The target is a PqqD family protein from Deinococcus: MWTADPDVLITDLQDELVLMHARSAQMYRLNDVARTIWQHLPASQETLLQALLTQYEVSPEQAGADLDRLLNELSRLEMVRRT

The starting nanobody, numbered sequentially along its chain: QVQLQESGGGSVQAGGSLRLSCVASGSISALASIDWYRQAPGKQRELVAGILGGGITRYGDFVKGRFTISRDNAKNTVYLQMDSLKPEDTAVYYCAAIRNLSGDITVFYWGHGTQVTVSS

Predicted complex (target, then binder):
């Protein structure tokens, strides 16, 4: 189960989702794929994978690898938590 | 870290011109773009213009050919030439540097902003 970190603030900047971590004030922009994942939180990794396969023309193998990479990066940035 | 310093703001009559400057320092070799944003009181911050590392430019729809973004690589400076200014252009103008962390995530570095005031 993946959840948004409670210290994350969200601002839409035109057609882009921008996240800010309250402690660092560092701002991050998510692309369209990452925005899709963010907007499904909280969710299991399986649920997130199915969201990608439903919205994008991509193989399950590629979507799974991309999802793992994205979730690990967001976790390293303290934007998400795994429960 | 990237530090950004804006300059060149001020007051001008409608129809006038201003040239904004943004000097970048620090770890600037990995920047994807340097952009100008603006924020009027009570409004969201919006893109004015951007310039990629390769020199490709983009503009907000409201610009309509009135503004030009350019770069001087020798000075690590990005300029915004603003012509045919209107009272609606009154805002704080922010320089933003954009760096890609991964294929899906980028980071913004923001300057302190410079005030532009256009009177009728």
């Amino acid at each position: 189960m993946w959840t948004a970190d409670p210290d994350v603030l969200i601002t839409d900047l035109q057609d882009e989702l921008v996240l800010m971590h309250a402690r660092s004030a560092q701002m991050y922009r998510l692309n369209d794929v990452a925005r899709t994942i963010w907007q499904h939180l909280p969710a299991s990794q399986e649920t997130l994978l199915q969201a990608l396969l439903t919205q994008y023309e991509v193989s399950p193998e590629q979507a799974g690898a991309d999802l793992d990479r994205l979730l690990n990066e967001l976790s390293r940035l303290e934007m998400v938590r795994r429960t | 870290q990237v530090q950004l310093q804006e300059s060149g703001g001020g007051s001008v009559q409608a129809g006038g011109s201003l040239r904004l400057s943004c000097v970048a320092s620090g770890s600037i070799s990995a920047l994807a773009s340097i952009d100008w944003y603006r924020q009027a009181p009570g409004k969201q911050r919006e893109l004015v213009a951007g310039i990629l590392g390769g020199g490709i430019t983009r503009y907000g729809d409201f610009v309509k050919g009135r503004f030009t973004i350019s770069r001087d690589n020798a000075k690590n400076t990005v300029y915004l030439q603003m012509d045919s200014l209107k009272p609606e252009d009154t805002a704080v103008y922010y320089c933003a540097a954009i760096r890609n962390l991964s294929g899906d995530i980028t980071v913004f570095y923001w300057g302190h902003g410079t005030q532009v005031t256009v009177s009728s």

Every structure and outcome here comes from a model's prediction, and none from an experiment.

## Design 1

We begin in the binder's CDR3 loop, with proline in place of Ile105 and leucine in place of Phe108. The starting nanobody, our baseline, has no reliable pose, so we cannot say what they touch. The result is a poorer predicted binder. It too lacks a convincing pose, leaving no contacts to explain why.

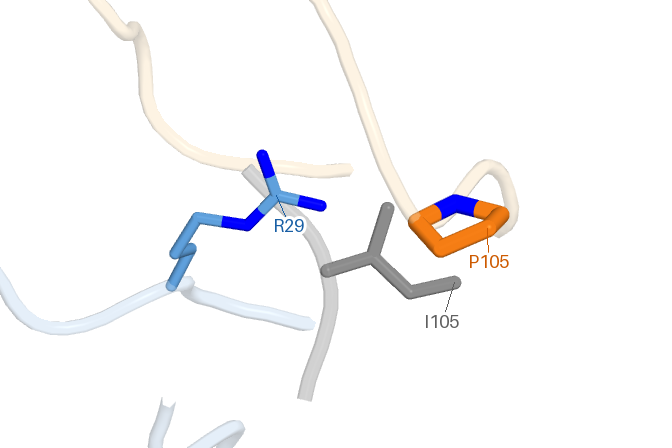
Proline in place of Ile105 near target Arg29, with the old binder laid onto the new pose, the old side chain gray, the new one orange and the target blue. Here and below, any dashes link polar atoms that lie close in one sampled model; the discussion ignores those that don't recur across predictions.

## Design 2

Next come histidine in place of Leu101 and valine in place of Ile105, CDR3 residues with no established partners. By the model, this design is less likely to bind. Its placement stays uncertain, so the cause does too.

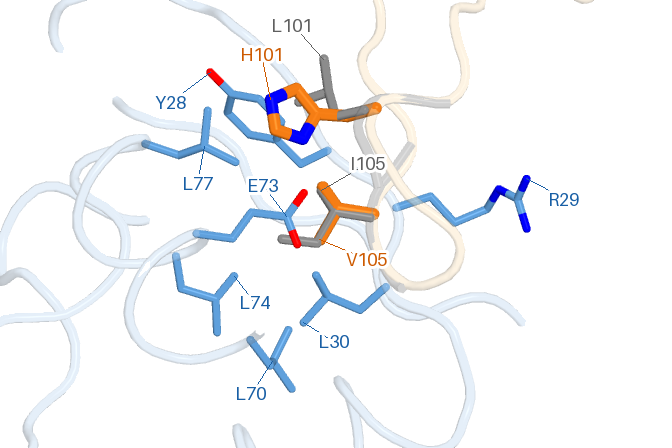
The binder's His101 and Val105 mutations, with target Tyr28, Leu30, Leu70 and Leu74.

## Design 3

Still without known contacts, we have asparagine in place of Leu101, leucine in place of Ser102 and serine in place of Phe108. Predicted binding is weaker, and again no trustworthy pose offers a reason.

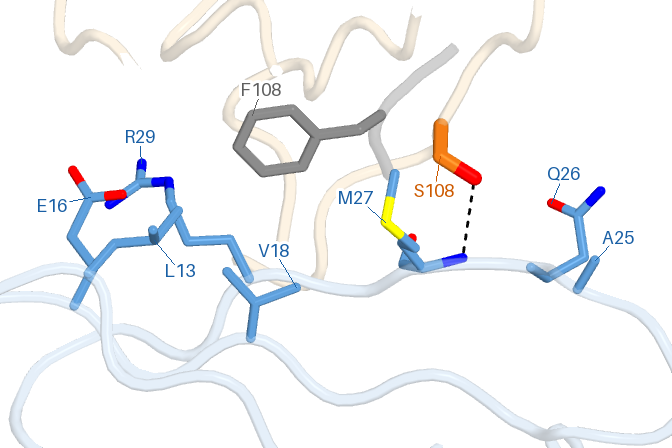
Serine in place of Phe108, with target Val18, Met27 and Arg29.

## Design 4

Here the only mutation is glycine in place of Ser102, whose partners are unknown. The nanobody is predicted to bind more weakly. Glycine may loosen the loop, but without a dependable pose that is a guess.

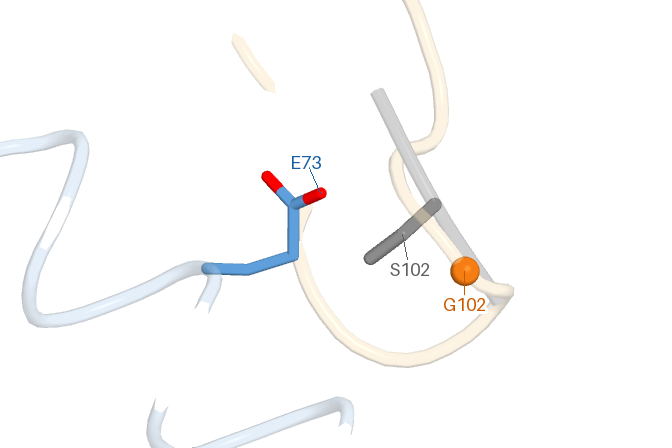
Glycine in place of Ser102, with target Glu73.

## Design 5

Now take methionine in place of Asp104, serine in place of Thr106 and tryptophan in place of Tyr109, all in the still unplaced CDR3. This design is predicted to bind far more tightly and becomes the baseline.

A clear pose emerges. The binder's Met104 and Ser106 form backbone-to-backbone hydrogen bonds with target Asn31 and Arg29, respectively, as though the loop were pairing with the target's strand. Met104 also rests against Asn31 and Leu70, while Trp109 just grazes target Gln26. A greasy side chain plausibly suits Leu70 better than a charged one, though the three mutations share the credit.

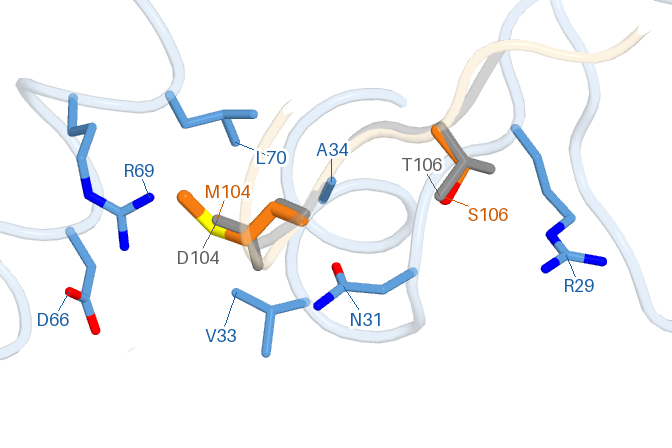
The binder's Met104 and Ser106 mutations, with target Arg29, Asn31 and Leu70.

## Design 6

This design has alanine in place of Met104, glycine in place of Ser106 and arginine in place of Phe108. Besides the contacts just described, the baseline has Phe108 against target Met27 and Arg29, hydrogen bonding to Gln26 and Met27. The model finds binding less likely.

The backbone pairing survives, but Ala104 loses methionine's packing. Arg108 gains a salt bridge to target Glu16, while the one from binder Asp35 to target Arg29 disappears. The new charge pair apparently cannot cover the losses.

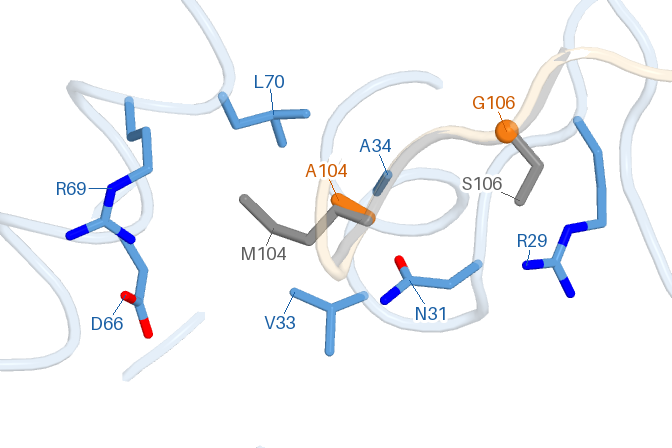
The binder's Ala104 and Gly106 mutations, with target Arg29, Asn31 and Leu70.

## Design 7

Consider tyrosine in place of Met104 and glutamine in place of Ile105. Met104 touches target Leu70, and Ile105 nestles among target Tyr28, Leu30, Leu70, Glu73, Leu74 and Leu77, between strand and helix. We get a far poorer predicted binder, with no reliable pose. Burying a polar amide in that largely hydrophobic pocket is probably costly, and the rigid tyrosine may also fit badly.

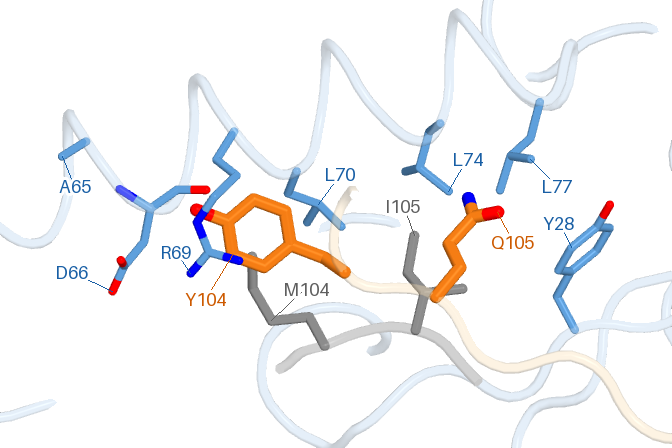
The binder's Tyr104 and Gln105 mutations laid onto the baseline's pose, with target Tyr28, Leu70, Leu74 and Leu77.

## Design 8

Leucine in place of Phe108 now comes alone, replacing the ring that lies against target Met27 and Arg29. The design is predicted to bind more tightly and is our new baseline.

Leu108 keeps the backbone bond to Met27 and packs against target Val18 and Met27. The binder's Tyr37 gains a hydrogen bond to Arg29, and its Met104 reaches target Asp66. Leucine seems to fill this hydrophobic spot while leaving Arg29 more room.

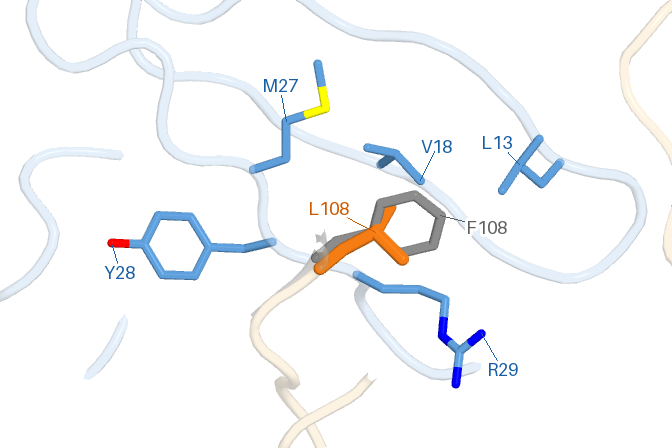
Leucine in place of Phe108, with target Val18, Met27 and Arg29.

## Design 9

Here we have tyrosine in place of Asp35, the CDR1 residue salt-bridged to target Arg29, and glutamine in place of Ile105, the pocket residue. Binding is far less likely, by the model, and the pose becomes uncertain. Both designs with Gln105 lose their pose, which casts suspicion on it, but removing the acid may matter too.

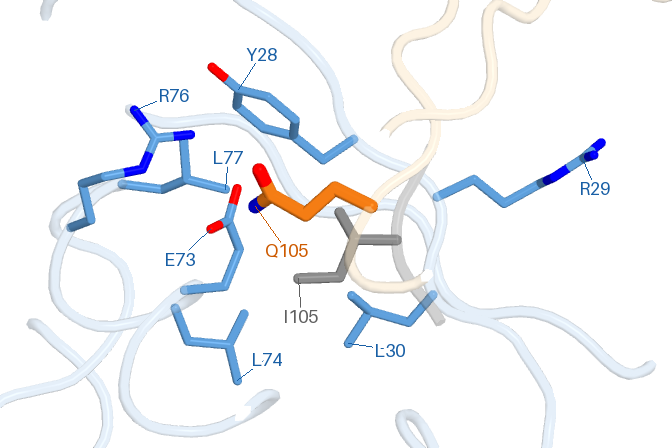
Glutamine in place of Ile105, laid onto the baseline's pose, with target Tyr28, Leu30, Leu74 and Leu77.

## Design 10

The next pair is asparagine in place of Ser106, which bonds to target Arg29's backbone, and arginine in place of Trp109, which brushes target Gln26. Predicted binding is much weaker. Asn106 keeps the backbone bond, but Arg109 finds no lasting partner, and binder Val107 loses touch with Gln26. These small changes do not fully explain so large a drop.

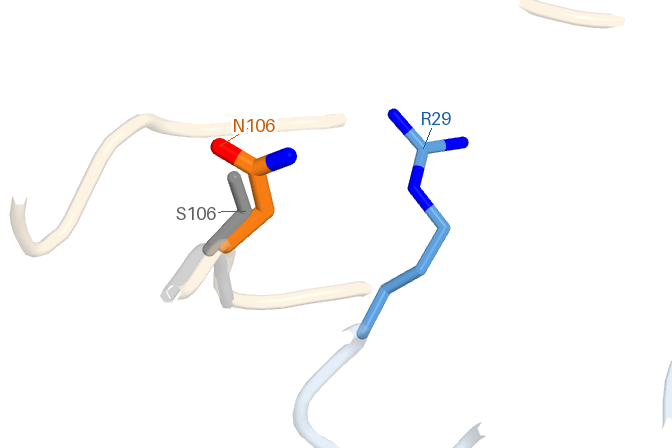
Asparagine in place of Ser106, with target Arg29.

## Design 11

Two hydrophobic swaps follow: leucine in place of Ile98, which leans on target Arg29, and methionine in place of Val107, which lies against target Gln26 and Tyr28. This is a better predicted binder, and both mutations enter the baseline. Their partners are unchanged, so the gain may come from a closer fit at either position.

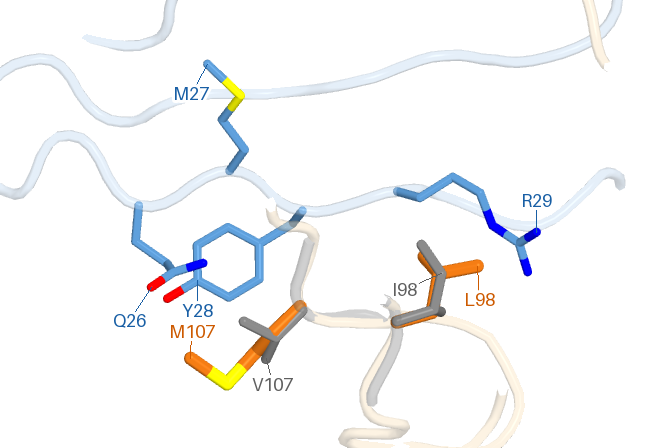
The binder's Leu98 and Met107 mutations, with target Gln26, Tyr28 and Arg29.

## Design 12

Now comes lysine in place of Arg58, a CDR2 residue whose positive charge sits near target Arg29, with methionine in place of Leu98, which packs against that same arginine. Predicted binding is about the same, so the baseline stays. Lys58 has no steady contact, and Met98 packs as leucine does. Any relief from charge repulsion appears small or offset.

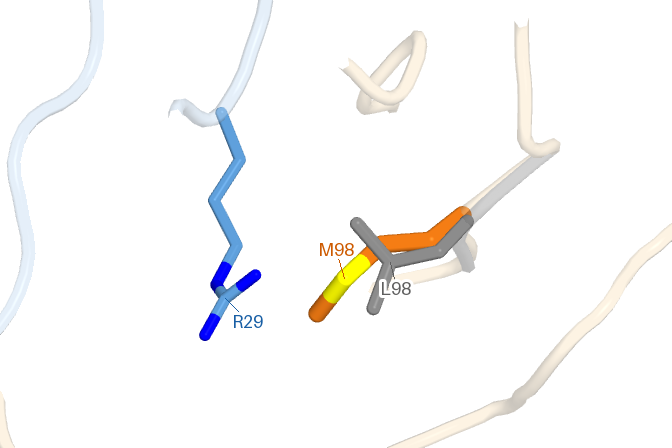
Methionine in place of Leu98, with target Arg29.

## Design 13

Take glutamate in place of Ser33, a CDR1 residue with no regular partner, and tyrosine in place of Gly103, whose backbone bonds to target Asn31. The model makes this design more likely to bind, and we carry both forward.

Glu33 forms a salt bridge with target Arg29. Tyr103 keeps the Asn31 bond and adds packing and a hydrogen bond with Asp66 on the target's helix. Either addition could outweigh the losses, which include binder Ile105's contact with target Leu77.

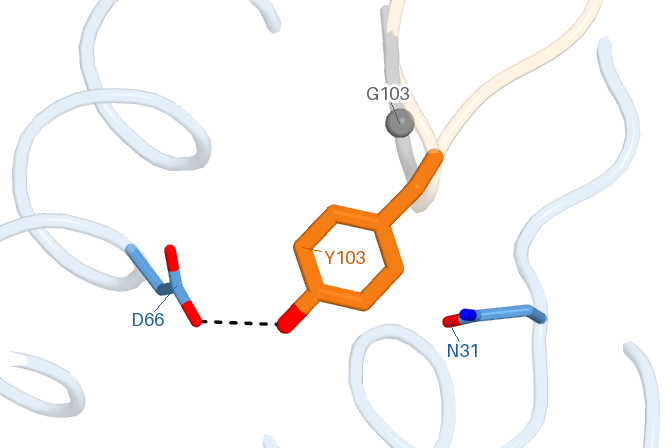
Tyrosine in place of Gly103, with target Asn31 and Asp66.

## Design 14

This time we have tyrosine in place of Leu98, beside target Arg29, and lysine in place of Trp109, which now packs against target Gln26. The design is predicted to bind far more weakly.

Tyr98 still touches Arg29, and Lys109 hydrogen bonds to Gln26, but the binder's Asp35 and Tyr37 both lose their bonds to Arg29. The bulky ring may crowd that arginine, and losing tryptophan may add to the cost.

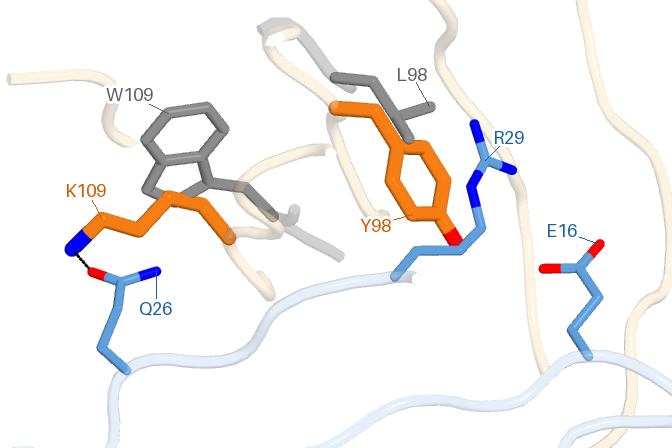
The binder's Tyr98 and Lys109 mutations, with target Gln26 and Arg29.

## Design 15

Three side chains shrink: aspartate in place of Glu33, serine in place of Leu98 and alanine in place of Leu108. The first two originals contact target Arg29, and Leu108 covers target Val18, Met27 and Tyr28. A much poorer predicted binder results.

Asp33 makes no salt bridge, Ser98 trades packing for a hydrogen bond, and Ala108 keeps its backbone bonds but packs only against Met27. The shorter side chains probably leave gaps.

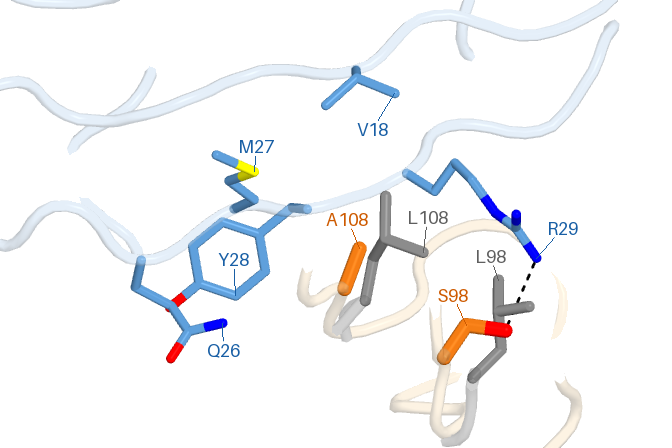
The binder's Ser98 and Ala108 mutations, with target Val18, Met27, Tyr28 and Arg29.

## Design 16

Next is aspartate in place of Met104, which touches target Asn31, Asp66 and Leu70, with proline in place of Met107, which touches target Gln26 and Tyr28. By the model, binding becomes much less likely.

Asp104 gains a hydrogen bond to Asn31 and a salt bridge to target Arg69, but leaves Asp66 and Leu70, while Pro107 loses Gln26. Polar bonds seem a poor exchange for that packing, and proline may also strain the paired backbone.

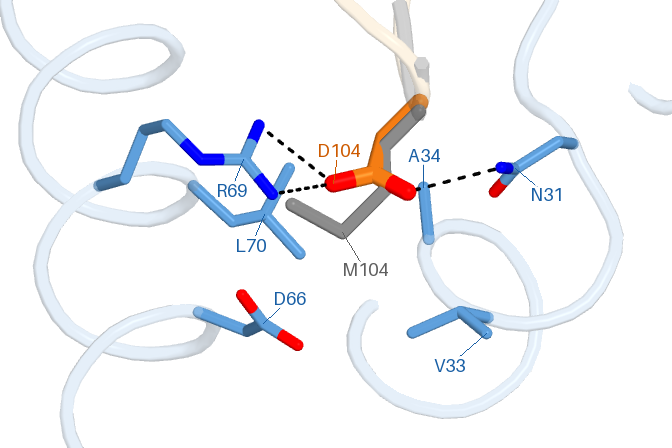
Aspartate in place of Met104, with target Asn31, Asp66, Arg69 and Leu70.

## Design 17

Isoleucine in place of Leu101 alters a residue resting on target Tyr28. Predicted binding is essentially unchanged, and the baseline stands. Ile101 keeps that contact and adds target Glu73, while binder Glu46 loses target Gln14. Either isomer seems to serve here.

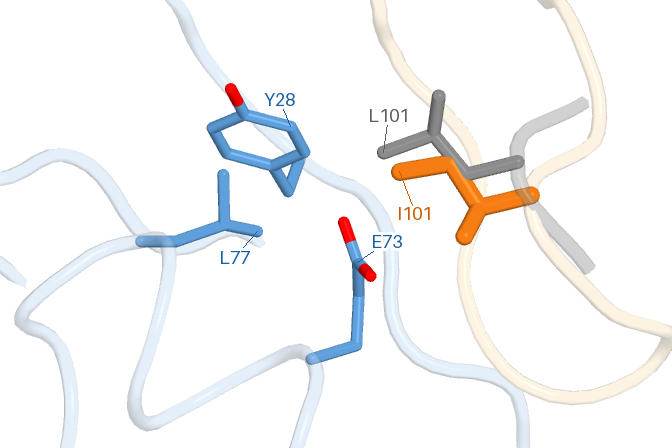
Isoleucine in place of Leu101, with target Tyr28 and Glu73.

## Design 18

In CDR1 we have serine in place of Ala32, which has no steady partner, and glutamate in place of Asp35, salt-bridged to target Arg29. This design is predicted to bind more tightly and becomes the baseline.

Ser32 makes no lasting contact, and Glu35 keeps the bridge while binder Glu33 loses its own. The longer acid may meet Arg29 at a better angle, though an indirect effect of serine is possible.

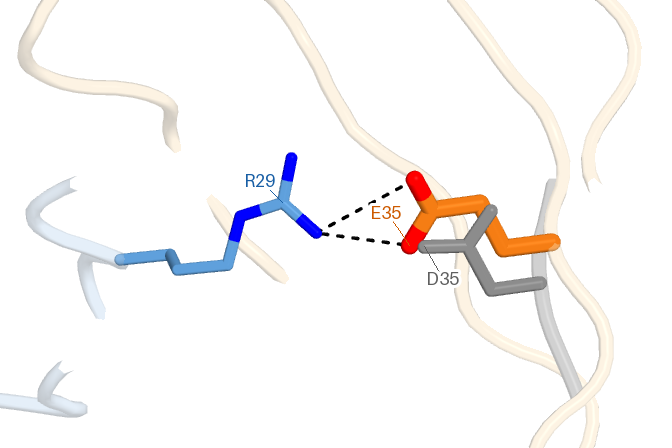
Glutamate in place of Asp35, with target Arg29.

## Design 19

Here isoleucine in place of Leu101, against target Tyr28, joins arginine in place of Leu108, against target Val18 and Met27. The model gives a far poorer predicted binder.

Ile101 stays on Tyr28. Arg108 bridges to target Glu16 but leaves Val18, and the binder's Glu35 and Tyr37 lose their bonds to target Arg29. Since Ile101 alone made little difference earlier, arginine is the likelier cause, perhaps by bringing positive charge too near Arg29.

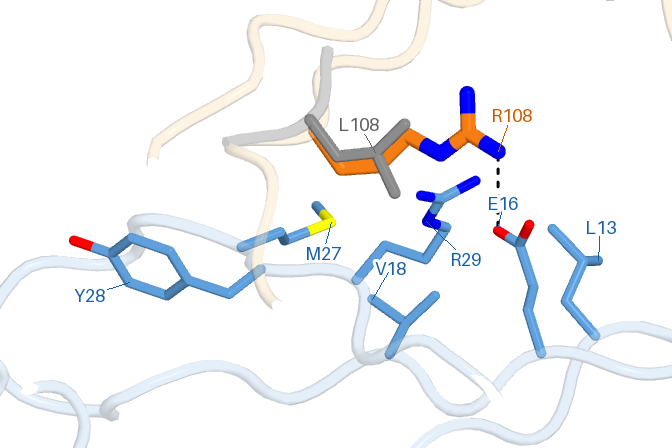
Arginine in place of Leu108, with target Glu16, Val18, Met27 and Arg29.

## What the predictions favor

The best overall is design 18, predicted to bind far more tightly than the start, with a confidently modelled interface: QVQLQESGGGSVQAGGSLRLSCVASGSISALSEIEWYRQAPGKQRELVAGILGGGITRYGDFVKGRFTISRDNAKNTVYLQMDSLKPEDTAVYYCAALRNLSYMISMLWWGHGTQVTVSS

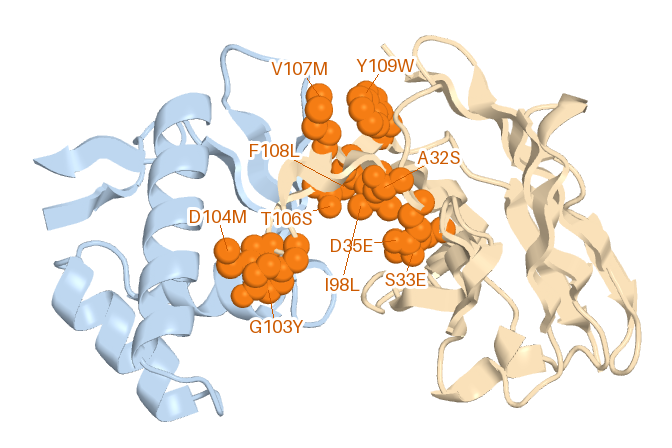
The final complex, with the target pale blue, the binder pale orange and side chains that differ from the start as orange spheres.

The predictions favor a CDR3 whose backbone pairs with target Met27, Arg29 and Asn31 through binder positions 108, 106 and 104. Its side chains fill the neighboring surfaces: isoleucine at 105 in the pocket between strand and helix, methionine at 104 against target Leu70, and leucine at 108 against Val18 and Met27. Tyr103, Ser106, Met107 and Trp109 accompany these in the binder, though none was tested alone. The framework adds packing on target Leu13 and Gln14.

Target Arg29 appears best served by an acid at binder position 35, a hydrogen bond from Tyr37 and a medium-sized hydrophobic residue at 98.

The predictions disfavor designs with glutamine at 105, arginine at 108, proline at 107, a positive charge at 109, or small or bulky aromatic replacements at 98 and 104, although each came with other mutations. Above all, they disfavor giving up hydrophobic packing or the bonds around Arg29 for a new salt bridge elsewhere.